The surface that the binder covered on its target, a TIGR02444 family protein from Gammaproteobacteria, was helical. It joined a stretch near the N-terminus, bearing leucines, glutamines, a tyrosine and a proline, to a later region where leucines and an alanine lay among many charged side chains.

Target sequence: MISLTDYALELYQQPEVQGCCLSLQDEYGIDVPYALFLCWYGACVGDLPEALGSKTLAHSQSLSQQVIRPLRAARRWMKEGWQAQPELRERIKAAELKAELALLKELESMAAPWIEQPTASGSQQSIRNNLCGYGGLFAPAIPDARWQVLLSSAPQLPASV

The starting design was a 92-residue minibinder: MSEEEAFDAFLRLAEKFSDKYGALSTDELYRIFRSSGDPADLFRFMFHLMRDIILNLDLLDSDDREAFIALLRYFAENYGSGFFAFLLDRFD

Computed backbone of the complex, before any changes:
Amino acid sequence: MISLTDYALELYQQPEVQGCCLSLQDEYGIDVPYALFLCWYGACVGDLPEALGSKTLAHSQSLSQQVIRPLRAARRWMKEGWQAQPELRERIKAAELKAELALLKELESMAAPWIEQPTASGSQQSIRNNLCGYGGLFAPAIPDARWQVLLSSAPQLPASV
Amino acid sequence: MSEEEAFDAFLRLAEKFSDKYGALSTDELYRIFRSSGDPADLFRFMFHLMRDIILNLDLLDSDDREAFIALLRYFAENYGSGFFAFLLDRFD
Repeated sequence: MISLTDYALELYQQPEVQGCCLSLQDEYGIDVPYALFLCWYGACVGDLPEALGSKTLAHSQSLSQQVIRPLRAARRWMKEGWQAQPELRERIKAAELKAELALLKELESMAAPWIEQPTASGSQQSIRNNLCGYGGLFAPAIPDARWQVLLSSAPQLPASV
Repeated sequence: MSEEEAFDAFLRLAEKFSDKYGALSTDELYRIFRSSGDPADLFRFMFHLMRDIILNLDLLDSDDREAFIALLRYFAENYGSGFFAFLLDRFD
């Protein structure tokens, strides 16, 4: 089974996916690592169980709000606002990336006890179900059609090499 | 930056920063560099390299940083893809 980190890389390296994710982040406030986790789980395992969904969503929201978004904000502001400290800004960039990678690894680890079925249980429909379920939690709800670029680009088979 | 200069930077940065790609032969790295028919290998390489550079700050000097930025600009010009502009925005 492909790792979440490798799956996320394969999906996010596509320009259309980047545009879709950034637009949804700016308009609705989605957490991109969590959306990629939902795709991965749908592709490799299936529909996200309610208990796992609640646990992973809470974890992702907490780390995004308390760590990742503050680091991103600092990184972006420092580029122009604190040009005298470029070495410090490099460390902020590294911390932001490390936090994102740690979140992905933790989400995968949280899912491991729930992976009881053969990998053939994953499907494109499960990816859709997981993303649309996530979008339904927002106010206003994210229209299902907004996930279409991500769904069209998501690998249905494990990425090679 | 010329193609020769770009490949020299590509090779040097991979050897210095990337566990995954630094062990590949020069011929293998050149095939990735020249992925004109399937840019996905190059996109994957450059994203992994950026990640490895950011995670290995103790090795990063100003010449390495400038070389990677120049390499991203080289590929942005040659592929017309938003992917390399996105990497520039994240890295620079």

All structures and effects on binding described here came from calculation, and none from experiment.

The first mutant, F91M, replaced an aromatic ring in binder helix 5 with a flexible thioether. The starting design had no reliable placement on the target, so Phe91 had no assignable partners. The substitution was predicted to be harmful, and the mutant could not be placed either.

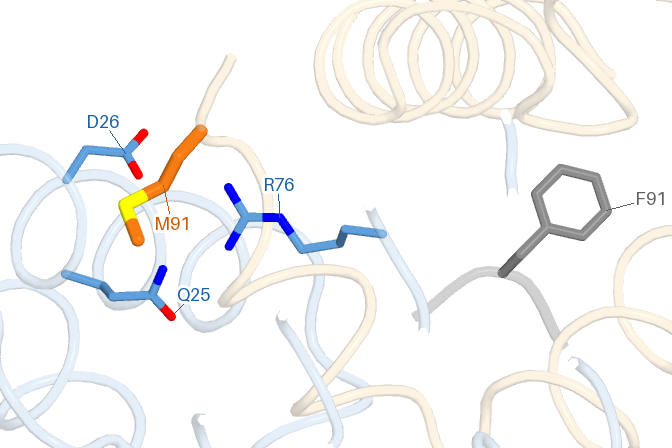
F91M near target Gln25, Asp26 and Arg76, with the old binder laid onto the new pose, the old side chain gray, the new one orange and target residues blue. These views use one predicted model apiece and draw its polar contacts as dashes; the text goes by what most predictions agree on, which may be fewer bonds.

L55Q put a polar amide in place of Leu55 in binder helix 3, whose contacts were likewise unknown. It scored below the starting design, which remained the incumbent, and no dependable complex emerged.

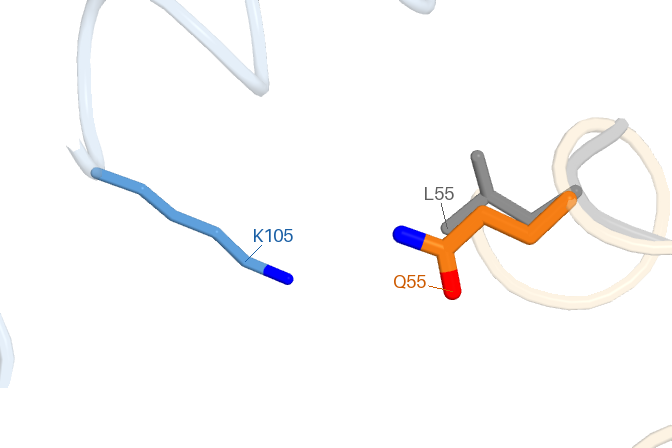
L55Q beside target Lys105, with the old binder overlaid on the new pose.

In helix 5, D89W exchanged the binder's small, acidic Asp89 for a bulky indole. The calculation disfavored it, and the binding mode stayed unresolved.

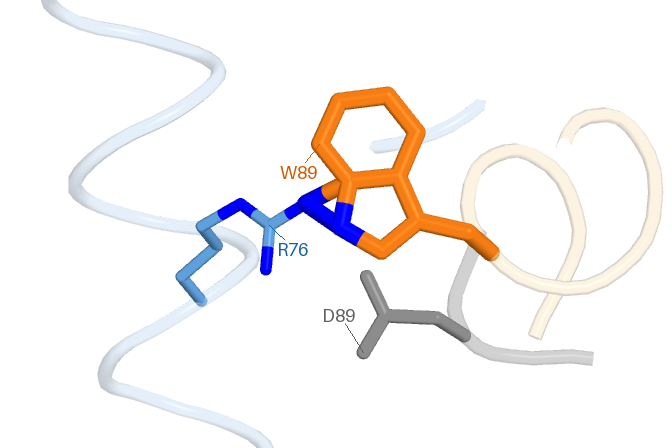
D89W with target Arg76.

R44L removed the positive charge of Arg44 in binder helix 3. The predicted effect was negative, with no trustworthy contacts to explain it.

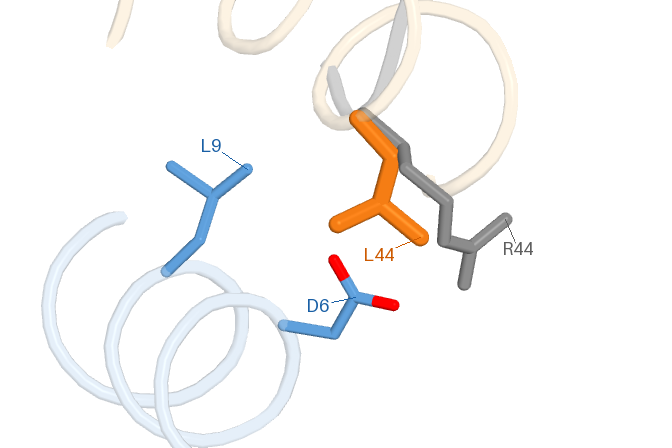
R44L near target Asp6 and Leu9, with the old binder superposed on the new pose.

L55P turned binder Leu55 into proline and was predicted to be damaging. The docking remained uncertain, but proline lacks a backbone hydrogen-bond donor and may have disturbed helix 3.

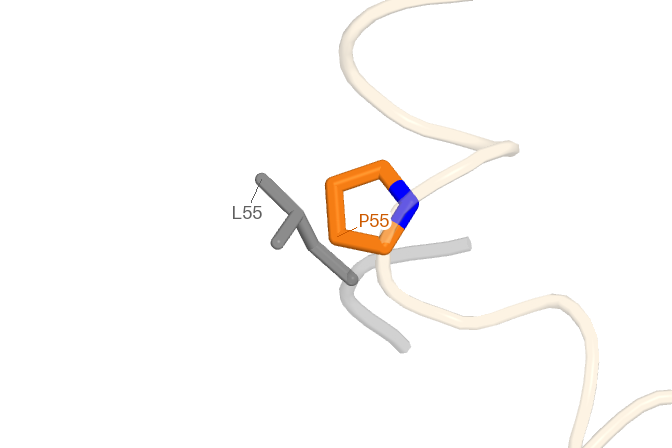
L55P, with the old binder laid onto the new pose and no target residue near enough to draw.

F91T gave the binder a small, polar, beta-branched residue in place of Phe91. This mutant scored below the incumbent and found no definite seat on the target.

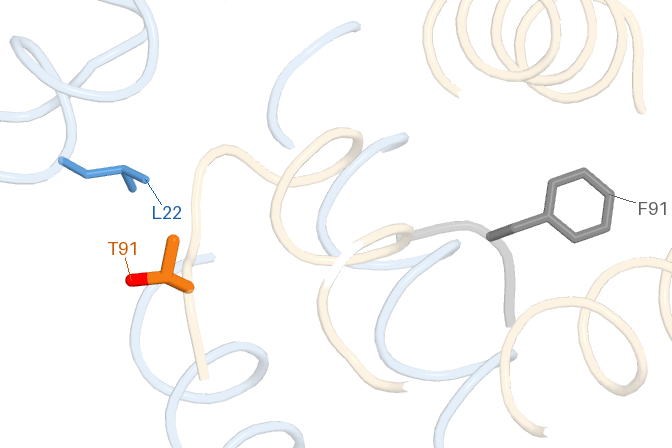
F91T beside target Leu22, with the old binder overlaid on the new pose.

R44E reversed the charge of binder Arg44. It was disfavored by the calculation, and no partners could be assigned to the glutamate.

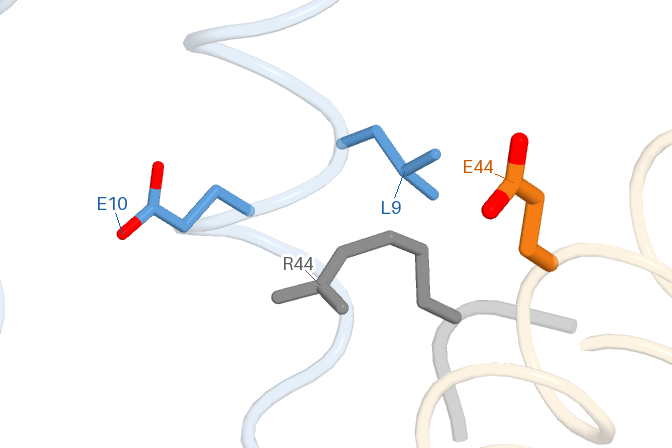
R44E with target Leu9 and Glu10.

D89L swapped binder Asp89 for a hydrophobic residue of similar shape. As with tryptophan, the predicted effect was negative and the complex too uncertain to show why.

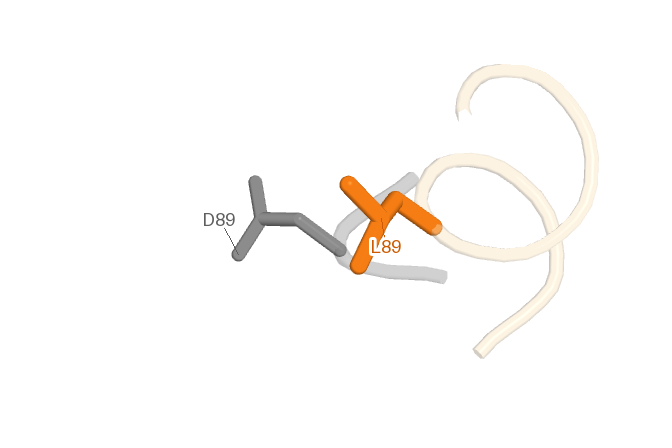
D89L, with no target residue within drawing distance.

F47V shrank Phe47, in binder helix 3, to a short, branched side chain. It was predicted to be harmful, and the binder's position was still undefined.

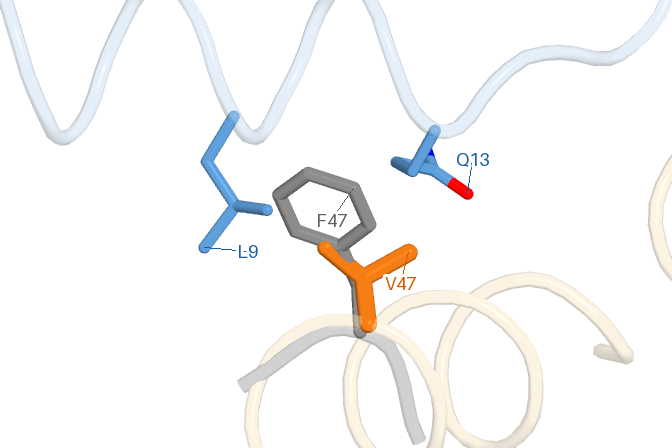
F47V with target Leu9 and Gln13.

R44W traded binder Arg44 for a large, neutral aromatic residue. The mutant scored below the incumbent, again without a credible interface.

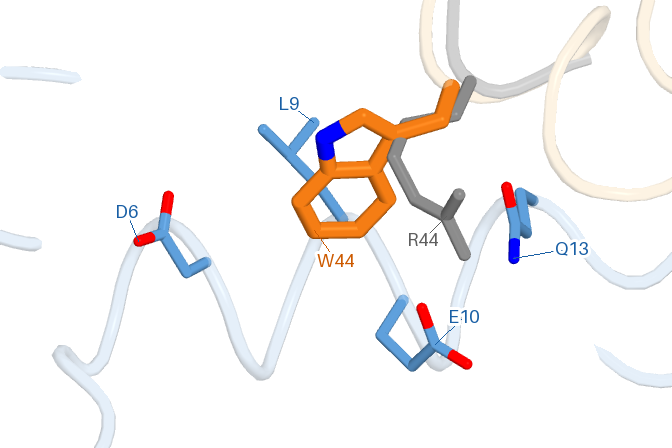
R44W among target Asp6, Leu9, Glu10 and Gln13.

F47M replaced binder Phe47, still without known partners, with an unbranched hydrophobic chain. It was predicted to be advantageous and became the incumbent. The binder now took a definite position, with Met47 resting against target Leu9 and Gln13. Methionine probably offered reach that valine lacked, while bending to fit where a rigid ring could not.

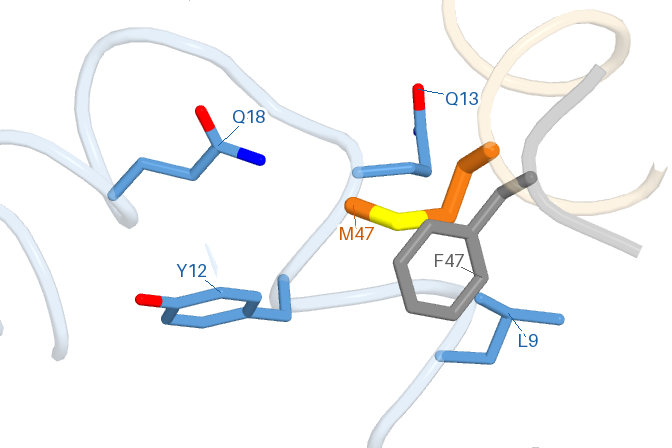
F47M with target Leu9, Tyr12, Gln13 and Gln18.

F86L+R90K altered two residues in helix 5 of the new incumbent. Binder Phe86 had lain against target Tyr12, Gln18 and Leu22, while binder Arg90 had formed salt bridges with target Glu96 and Glu100, close to the like charge of target Arg75. The pair was predicted to be severely damaging. The defined binding mode vanished, and this mutant alone could not show which substitution was responsible.

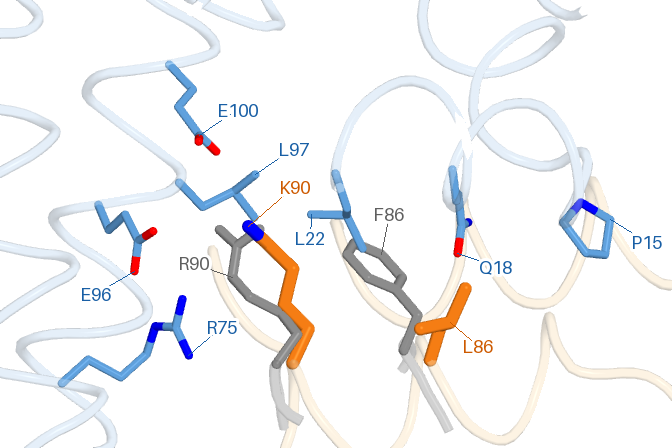
F86L+R90K with target Pro15, Gln18, Leu22, Arg75, Glu96, Leu97 and Glu100.

R90K alone kept Phe86 and changed only the binder arginine that bridged the two target glutamates. It too scored far below the incumbent and lost its reliable placement. Positive charge was evidently insufficient: arginine's broad guanidinium group can probably engage both carboxylates in a way that lysine's single amine cannot. The separate effect of F86L remained unknown.

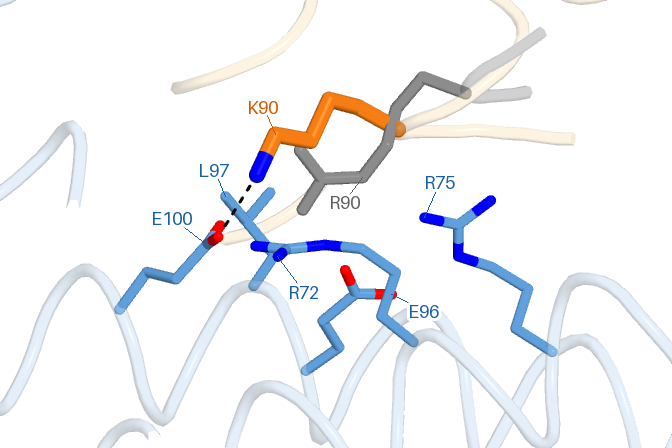
R90K with target Arg72, Arg75, Glu96, Leu97 and Glu100.

L57I+D92T changed two binder loop residues. Leu57 had touched target Glu90, Arg91 and Ala94, and the terminal Asp92 had made a salt bridge with target Lys79 and a backbone hydrogen bond to target Arg89. The calculation disfavored the pair, and the complex became uncertain. Loss of the acidic side chain or the altered branching at position 57 could have contributed, but the two were not separated.

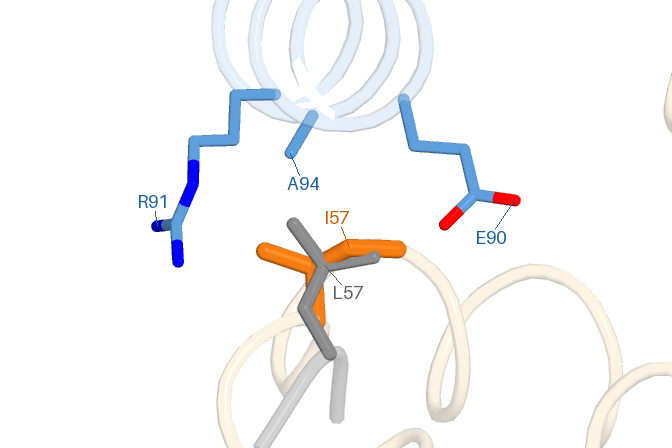
L57I, from the double mutant, with target Glu90, Arg91 and Ala94.

L57E placed a carboxylate where binder Leu57 had met target Glu90, Arg91 and Ala94. The predicted effect was strongly positive, and the substitution joined F47M in the incumbent. Glu57 lay along target Arg91 and formed a salt bridge with it, which likely suited this charged patch better than a hydrocarbon did. Elsewhere, binder Ile54, Leu55 and Leu60 gained contacts with target Lys93, Leu101 and Glu90, respectively, while binder His48 left target Leu9 and binder Phe86 left target Tyr12. Some of the gain may therefore have come from a wider adjustment of the interface.

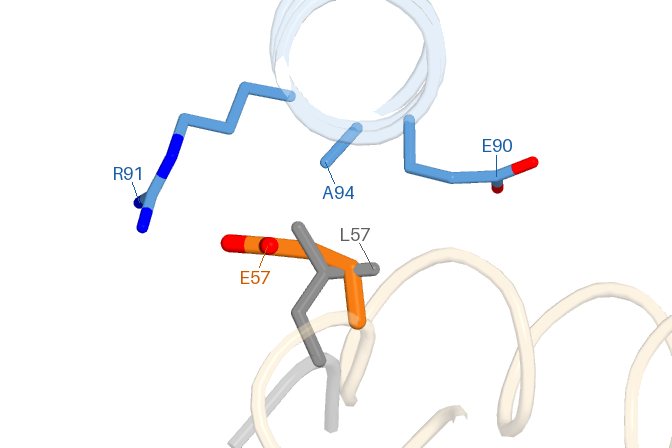
L57E with target Glu90, Arg91 and Ala94.

R51L+A85G combined substitutions in binder helices 3 and 5. Arg51 had leaned on target Leu97, whereas Ala85 had no consistent contact with the target. The pair was predicted to be helpful, and both were carried forward. Leu51 touched target Leu9 as well as Leu97, binder His48 regained target Leu9, and Gly85 made no lasting contact. A leucine between two target leucines plausibly fitted better than a charged residue, although neither substitution was tested alone.

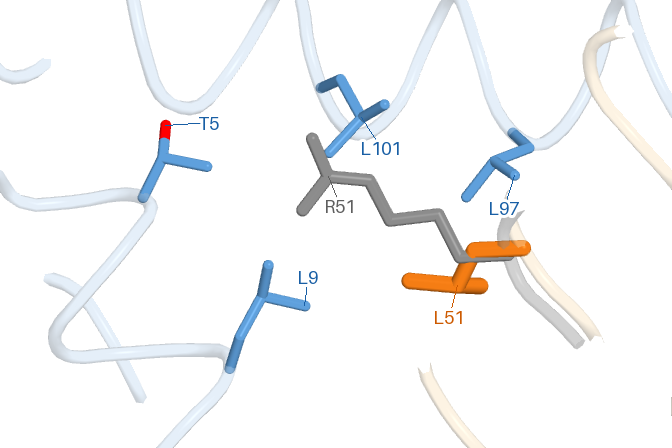
R51L, from the double mutant, with target Thr5, Leu9, Leu97 and Leu101.

R44L was then made in this incumbent, where binder Arg44 formed a salt bridge with target Glu10. It was predicted to be harmful. Leu44 settled against target Gln13, but the bridge was gone, and binder Met47 and His48 both parted from target Leu9. The charge pair may have held this part of helix 3 in place, a reading consistent with the earlier results for leucine, glutamate and tryptophan.

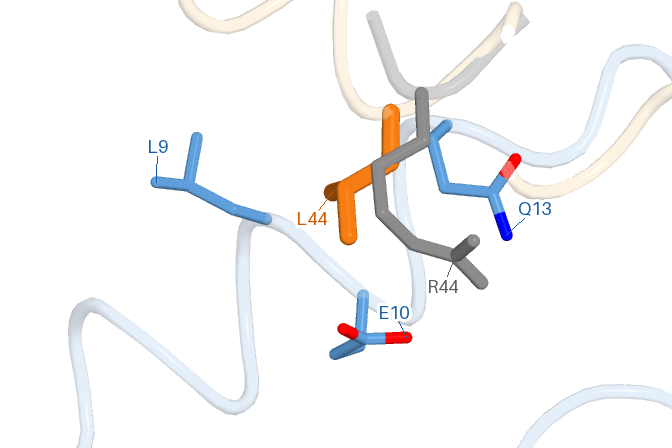
R44L with target Leu9, Glu10 and Gln13.

L60T put a shorter, more polar residue at binder Leu60, a loop position that had rested on target Glu90. The calculation strongly disfavored it, and the binder could no longer be placed with confidence. That contact alone hardly explained so large an effect; the leucine may also have supported the loop carrying Glu57.

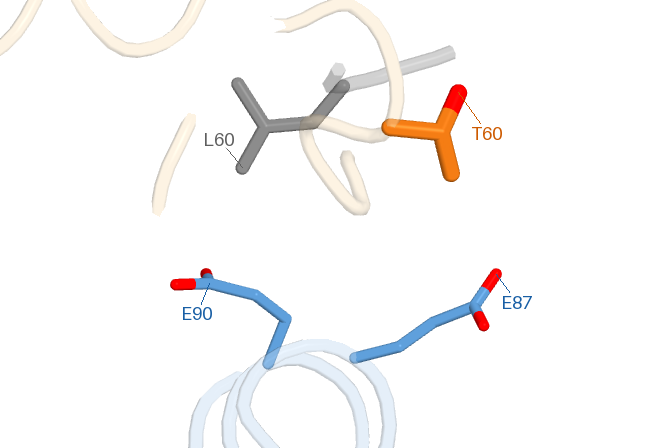
L60T near target Glu87 and Glu90, with the mutant laid onto the earlier design's pose.

The best design overall was F47M+R51L+L57E+A85G, which scored far above the start and had a confidently predicted interface.

Final sequence: MSEEEAFDAFLRLAEKFSDKYGALSTDELYRIFRSSGDPADLFRFMMHLMLDIILNEDLLDSDDREAFIALLRYFAENYGSGFFGFLLDRFD

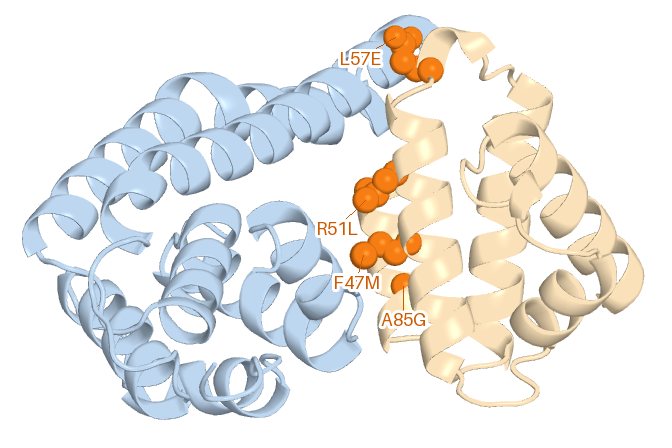
The whole final complex, with the target pale blue, the binder pale orange and the side chains that differ from the start as orange spheres.

For this target, the predictions favored a binder with a hydrophobic center and matched charges around it. Helix 3 supplied the center, with a flexible methionine at 47 against target Leu9, Tyr12 and Gln13, and aliphatic residues at 51, 54 and 55 around target Leu97. Binder Phe43, Phe83 and Phe86 together covered the patch around target Pro15, Gln18 and Leu22, though none was varied alone.

Among the charges, the calculation favored arginine at binder position 44 for target Glu10, glutamate at 57 for target Arg91, and arginine at 90 for target Glu96 and Glu100. The model also paired binder Arg65 with target Glu90 and binder Asp92 with target Lys79. Leucine was preferred at binder position 60, phenylalanine at 91 and aspartate at 89, for reasons the contacts did not settle. The choices to avoid, by prediction, were phenylalanine or valine at 47, glutamine or proline at 55, loss of the positive charge at 44 and, above all, lysine at 90 or threonine at 60.